# Fitting a minibinder to an McjB domain

A protein surface that mixes nonpolar side chains with arginines and lysines poses a chemical problem: a partner must cover the oily parts without stranding charges away from water. Such a site lies on our target, the Microcin J25-processing protein McjB C-terminal domain-containing protein from Actinomycetes.

Target sequence: MSSPETLFAADRPPLSLRLAARLAVAVALPVAHLPPRRIRLLLSMVRRGAAPATYRQAQAARSAVITVSLTCAGKGCLPRSIATALLCRLHGRWPTWRTGVRTGPFGAHAWVEAEGRAVDEGEQVLAFRPLITVEPRRP

Starting minibinder, 81 residues: MSKEEKKEIFIEYFQSKGYSEKAIEKLLKYFDNEEMKDFIFSLFEAAEIYGDEEAKKDIEIFEEVFKYFIKEDLGEEFFNQ

Folding the sequences together gives this model.
């Protein structure tokens, strides 16, 4: 039975993607506790050689991460964003990884972007001023 | 460095810039995400204690956003003591 591409867009990631997401989360959780400089350095090294992720790839990765991790489904934006980027990297791709701050109300957040758009963050993310960014680089 | 020590570095930075205790307290109340709060405090530690040049640029951006928040959302009396 062939699996149409729409199956992957239905919020039920396949077993292989869920297993990869669990590995990405297992790495992202401790990485999220590193000093920001170390996170920036690590992600900058890991992204090397990866092509920019498409929006669908980043969205599928983010959805898979949320599916396998309660922390990433909830308030854990930092490990969620890191795990999403790592999962994309396992497939040869890299989204733009960002942290930022905003007013109204004041807050800090971490997210990923692809094709110039924040992935599943809603329009409120436009109010964030970026702090740390790790974007794809073409060799 | 402990979480409390990092918080003190953050507070001392803004006090040295002339921000009132009320402004700093209001900002701290908006940090409802503990991981992002720790991330921000660690950024200030890197800039102020370890002299990390990238972190210094990042905290300048943070202060710019904070100054705008204080002026626009809380009122100008929080700039002056």
């Amino acid at each position: 039975m062939s699996s149409p591409e729409t199956l992957f867009a239905a919020d039920r990631p396949p077993l292989s993607l869920r297993l990869a997401a669990r590995l990405a989360v297992a790495v992202a959780l401790p990485v999220a506790h590193l000093p920001p400089r170390r996170i920036r350095l690590l992600l900058s090294m890991v992204r090397r050689g990866a092509a920019p992720a498409t929006y669908r790839q980043a969205q599928a990765a983010r959805s898979a991460v949320i599916t396998v991790s309660l922390t990433c489904a909830g308030k854990g934006c930092l490990p969620r964003s890191i795990a999403t980027a790592l999962l994309c990297r396992l497939h040869g791709r890299w989204p733009t990884w960002r942290t930022g701050v905003r007013t109204g109300p004041f807050g800090a957040h971490a997210w990923v972007e692809a094709e110039g758009r924040a992935v599943d963050e809603g329009e409120q993310v436009l109010a964030f001023r970026p702090l740390i960014t790790v974007e794809p680089r073409r060799p | 460095m402990s979480k409390e020590e990092k918080k003190e570095i953050f507070i001392e930075y803004f006090q040295s810039k002339g921000y009132s205790e009320k402004a700093i307290e209001k900002l701290l109340k908006y940090f409802d995400n503990e991981e992002m709060k720790d991330f921000i405090f660690s950024l200030f530690e890197a800039a102020e204690i370890y002299g990390d040049e990238e972190a210094k640029k990042d905290i300048e951006i943070f202060e710019e956003v904070f100054k705008y928040f204080i002026k626009e959302d809380l009122g100008e009396e929080f700039f002056n003591q």

Every structure here, and every verdict on binding, comes from computation rather than measurement. Each round makes one or two swaps in the binder and is compared with the parent sequence, the best design so far.

## V65K

What happens when V65K puts a lysine in helix 4? The predicted effect is negative, so the swap is dropped. V65 nestles among target V101, R102, F106 and R129, where a positive charge probably suits neither the nonpolar groups nor the arginines. The variant has no reliable modelled placement, which leaves its new contacts unknown.

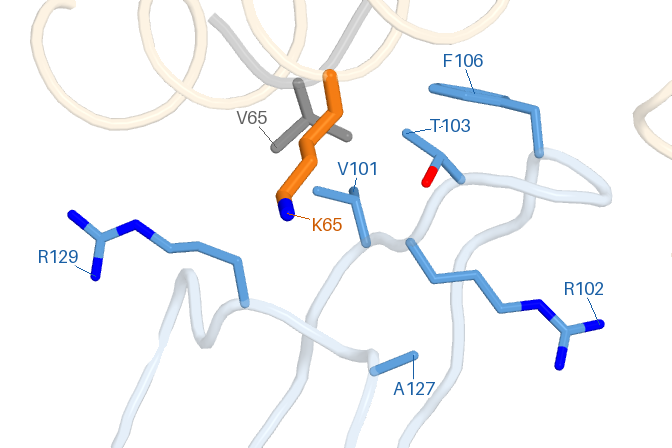
V65K near target V101, R102, F106 and R129, with the old side chain gray, the new one orange and target residues blue. Throughout, dashed lines are the polar contacts of just the one model drawn; the description keeps to bonds found in a majority of the models.

## F39S

How does F39S, in helix 3, fare? Its predicted effect is strongly negative. The parent's ring reaches target P36, I39, L78, T99 and I132. The variant's position is uncertain, but a small, polar serine would presumably leave this largely nonpolar pocket empty.

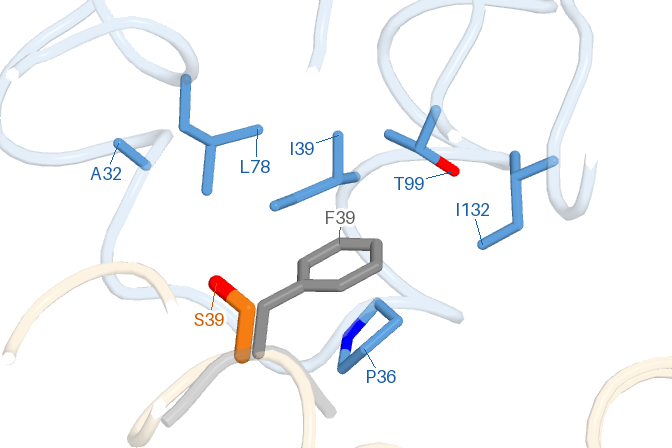
F39S, overlaid on the parent's pose, with target P36, I39, L78, T99 and I132.

## F69L

What does F69L, trading a ring for a branched chain in helix 4, do? It has a negative predicted effect. F69 rests against target T103 and F106. Leucine may lose reach or aromatic contact, though no dependable structure shows this.

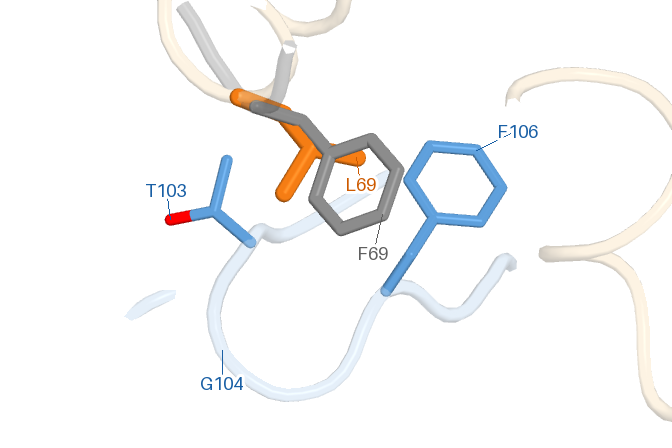
F69L beside target T103, G104 and F106.

## N33W and M36Y

What if N33W in a loop and M36Y in helix 3 add two rings? The prediction is strongly negative, with no settled pose. N33 hydrogen-bonds to the backbone of target K75, while M36 lies among target C77, L78, A108 and H109. Rigid bulk could disrupt either spot.

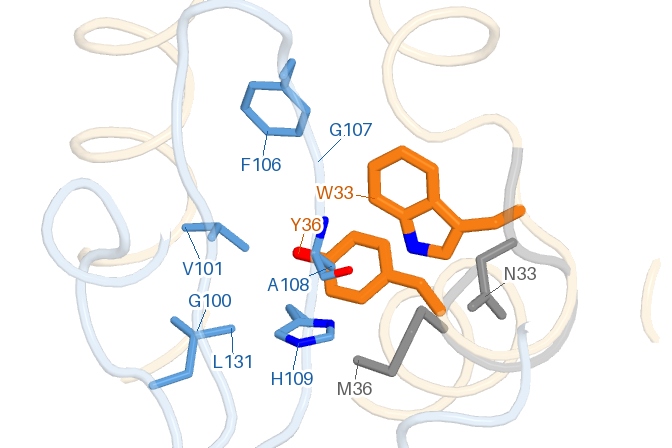
M36Y and N33W, superimposed on the parent's pose, with target F106, A108 and H109.

## E35R

How does reversing a charge in helix 3 with E35R turn out? The predicted effect is large and negative. E35 touches target P79 and has no salt bridge to lose, so its contacts do not explain the drop. Arginine cannot be placed reliably, but its length or charge may be unwelcome.

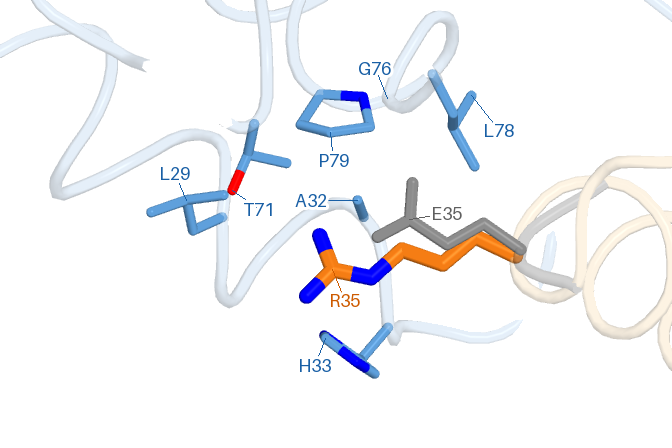
E35R near target A32, H33, L78 and P79.

## F39V and F62W

What follows when F39V shrinks a helix 3 residue and F62W enlarges one in helix 4? Together they have a strongly negative predicted effect. Valine probably underfills the pocket around target I39 and L78, while tryptophan may crowd target V101 and F106, the neighbours of F62. Neither swap is tested alone, and the pose is unresolved.

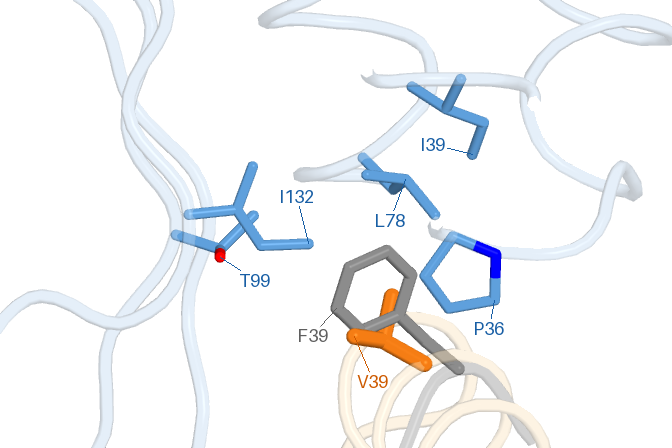
F39V, set on the parent's pose, among target P36, I39, L78 and I132.

## N33Q and M36N

What comes of lengthening the loop amide with N33Q and adding another with M36N? This pair is predicted to be strongly negative. Glutamine could misalign the bond to target K75, and asparagine offers target C77 and L78 little nonpolar surface. Both ideas rest on the parent's structure, since the variant's is doubtful.

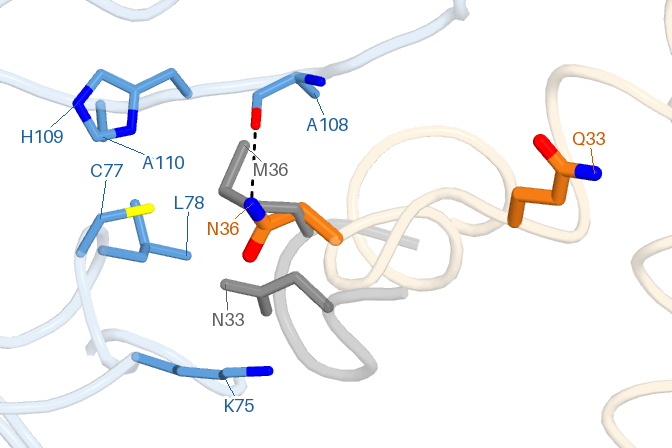
M36N and N33Q with target K75, C77, L78 and H109.

## V65I

What does one extra carbon do in V65I? The effect on predicted binding is negative. Isoleucine keeps valine's nonpolar character, so, taken with V65K, this suggests that space between target V101 and F106 is limited. No trustworthy pose confirms the crowding.

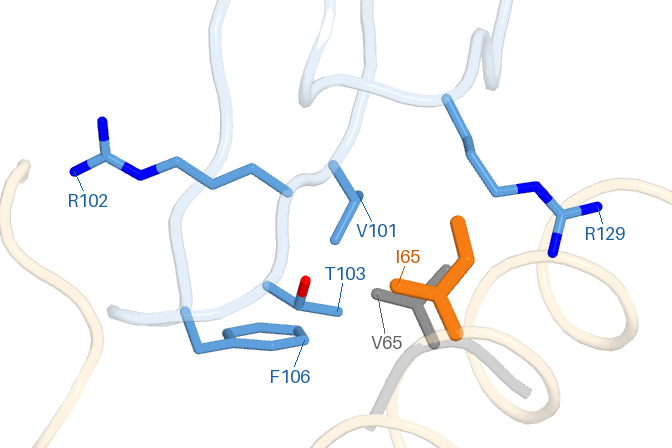
V65I among target V101, R102, F106 and R129.

## I61Y

How does helix 4 take a tyrosine through I61Y? The predicted effect comes out negative. I61 lies against target R129 and L131. A longer, flat ring with a polar tip may fit there less well, although where it would sit is unclear.

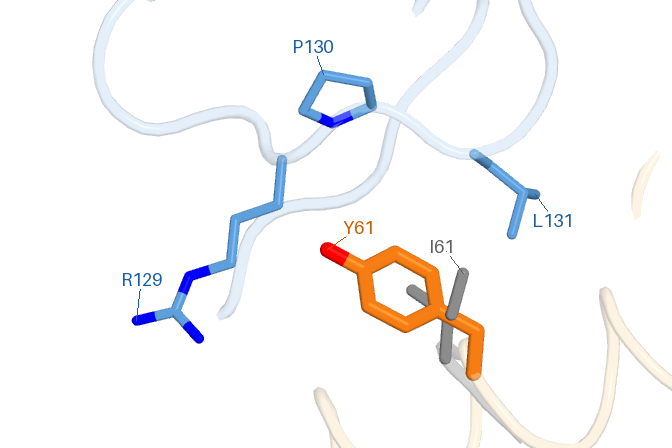
I61Y beside target R129, P130 and L131.

## L27K and L43V

What results from replacing two leucines, with L27K in helix 2 and L43V in helix 3? A strongly negative effect is predicted. L27 meets target F106, and L43 meets target P36. Adding charge to one contact or shortening the other could loosen the fit, but the model offers no firm arrangement to check.

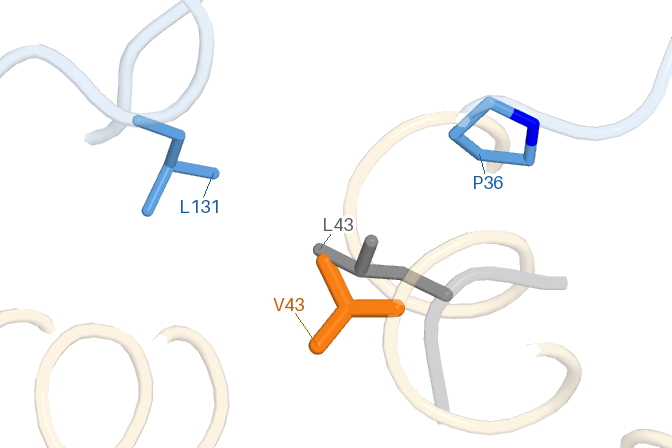
L43V, overlaid on the parent's pose, with target P36 and L131.

## M36L and E54D

What about M36L in helix 3 with E54D in helix 4, each within its chemical class? Their predicted effect is strongly negative, and the pose is uncertain. Branched leucine may not follow methionine's flexible path between target L78 and H109. Equally, the shorter aspartate may miss the salt bridge that E54 makes with target R40.

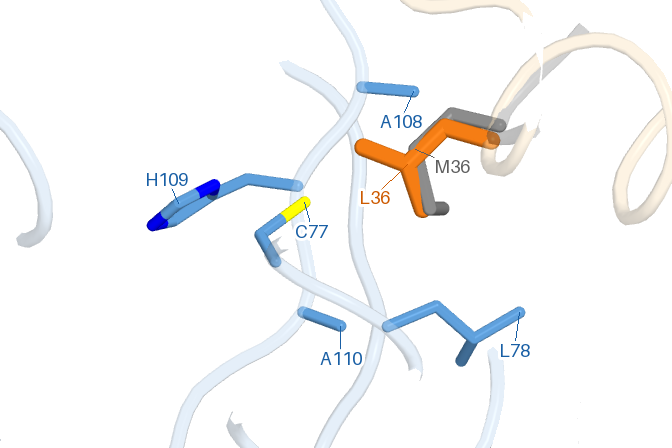
M36L among target C77, L78, A108 and H109.

## M36R

How does M36R behave as a single swap? It is strongly negative in the prediction. Arginine is flexible like methionine, but would bring a bulky charged group toward target C77, L78 and A108. Although its placement is unreliable, this round shows that binder position 36 is sensitive on its own.

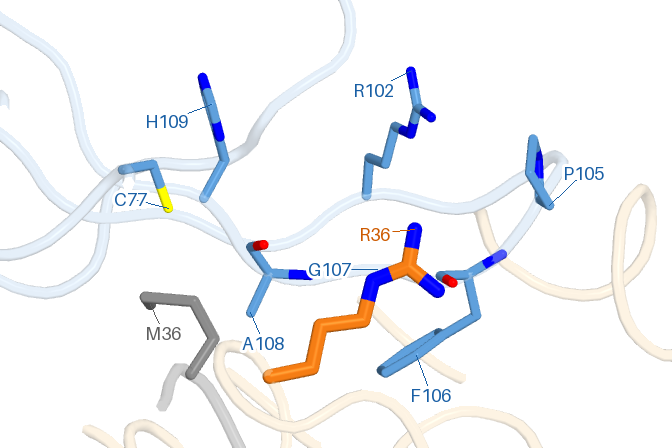
M36R, superimposed on the parent's pose, with target C77, F106, A108 and H109.

## I40M and E64L

Where do I40M in helix 3 and E64L in helix 4 lead? They give a negative predicted effect, so the start remains the parent sequence. Leucine cannot keep the salt bridge from E64 to target R129, and methionine may meet target A108 differently than I40 does. With two swaps and no clear pose, the cause stays open.

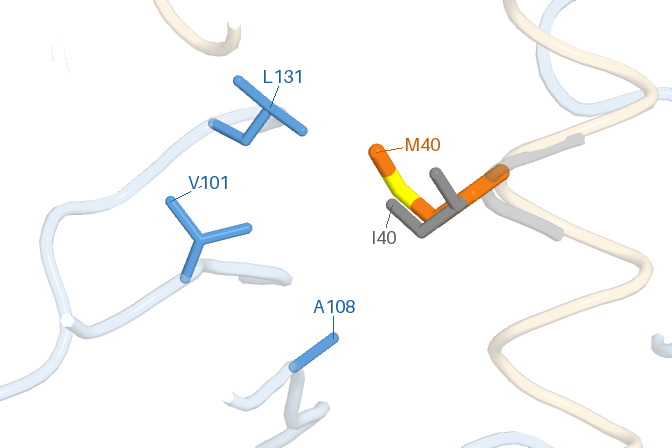
I40M near target V101, A108 and L131.

## E35Q and Y68E

What if E35Q removes a charge from helix 3 while Y68E adds one to helix 4? The predicted effect is strongly positive, and both swaps enter the parent sequence. Q35 leans on target L78, where E35 touched target P79. E68 has no stable partner, whereas Y68 met target T103, and binder F66 gains contact with target F106. A neutral amide may sit more comfortably beside leucine, but this round cannot divide the credit.

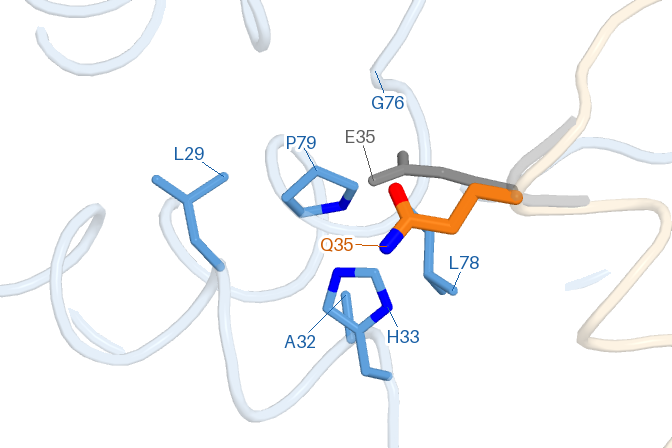
E35Q near target A32, H33, L78 and P79.

## Q35E

What happens if Q35E restores the glutamate while E68 stays? The predicted effect is negative, so Q35 is kept. E35 touches both L78 and P79 of the target. Binder F31 gains target G107 and A108, and E68 gains target T103, while F66 loses target F106.

Added contacts, then, need not mean better predicted binding. Glutamine has now ranked above glutamate, and glutamate above arginine, which suggests that this position prefers an uncharged side chain.

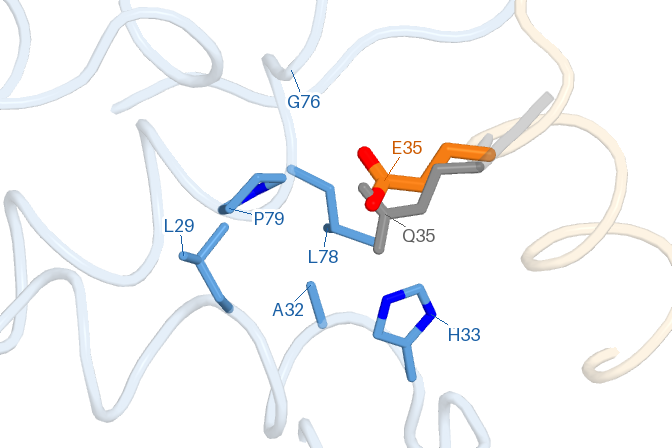
Q35E beside target A32, H33, L78 and P79.

## Y30K and F39Y

How do Y30K in helix 2 and F39Y in helix 3 compare with the parent? The pair has a negative predicted effect and is set aside. K30 only grazes target F106, on which Y30 rested. Y39 gains a hydrogen bond to target T99 but loses target L78 and I132, and contacts around target T103 and F106 also shuffle. The new bond may not repay the lost nonpolar contact, though either swap could be responsible.

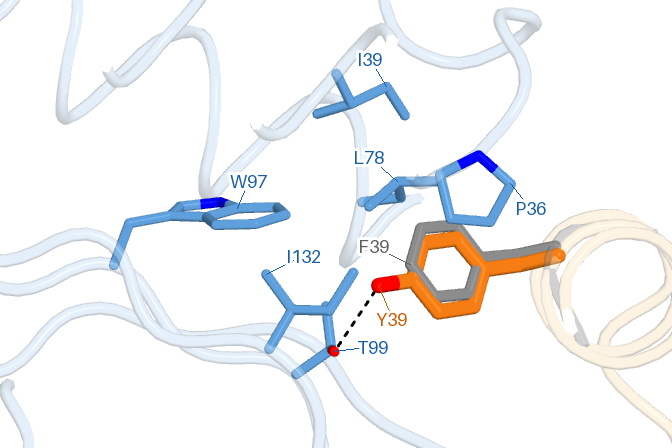
F39Y among target P36, I39, L78, T99 and I132.

## D58A

What does trimming an aspartate in helix 4 with D58A do? Its predicted effect is positive, and the swap is carried forward. D58 formed a salt bridge with target R40 in the starting design, but in the present parent it simply lies against target L131. Alanine keeps that contact, plausibly without the cost of holding a charge against leucine. Elsewhere, binder F31 gains target F106 and L43 gains target I132, while F66 leaves target F106 and F69 leaves target T103.

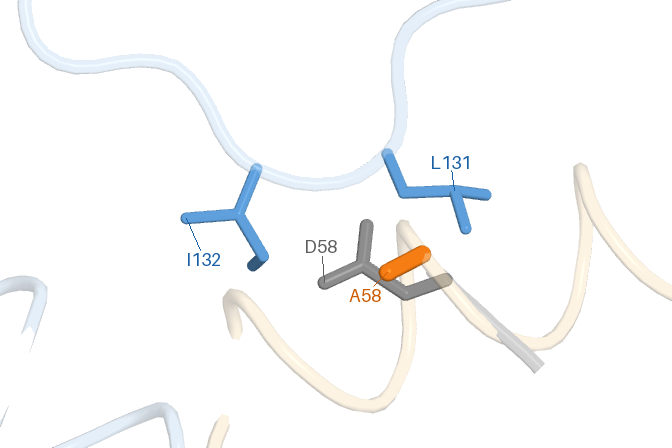
D58A beside target L131 and I132.

## What this target wants from a binder

The best design overall carries E35Q, D58A and Y68E, with a strongly positive predicted effect relative to the start and a confidently modelled interface.

Final sequence: MSKEEKKEIFIEYFQSKGYSEKAIEKLLKYFDNEQMKDFIFSLFEAAEIYGDEEAKKAIEIFEEVFKEFIKEDLGEEFFNQ

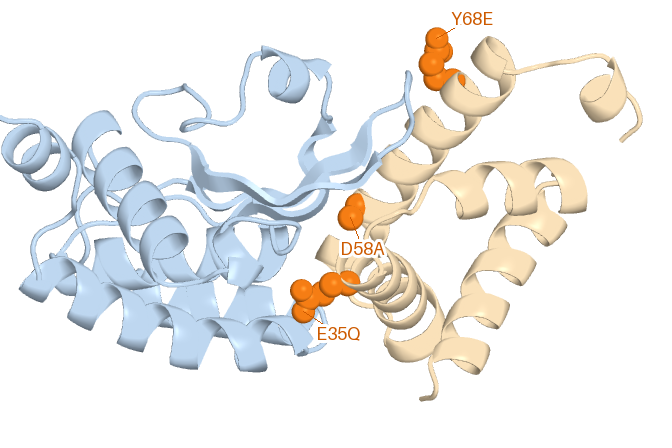
The whole final complex, with the target pale blue, the binder pale orange and the side chains changed by E35Q, D58A and Y68E as orange spheres.

The predictions favor a closely fitted nonpolar core. In binder helix 3, that means phenylalanine at 39, in the pocket around target I39 and L78, and methionine at 36, beside target C77 and H109. In helix 4, they favor isoleucine at 61, compact valine at 65 and an aromatic ring at 69. Binder L27, Y30, F31 and F62 help surround target F106, though none was tested alone.

Around that core, they prefer neutral residues where the binder meets the target's leucines: alanine at 58, and glutamine at 35, which in the final model also hydrogen-bonds to the backbone of target A32. Other polar groups have specific partners in that model, with binder N33 bonding to the backbone of target K75, and binder D52 and E64 pairing with target R40 and R129, respectively.

The predictions argue against charge at binder positions 35, 36 and 65, a small side chain at 39, and extra bulk at 61 or 65.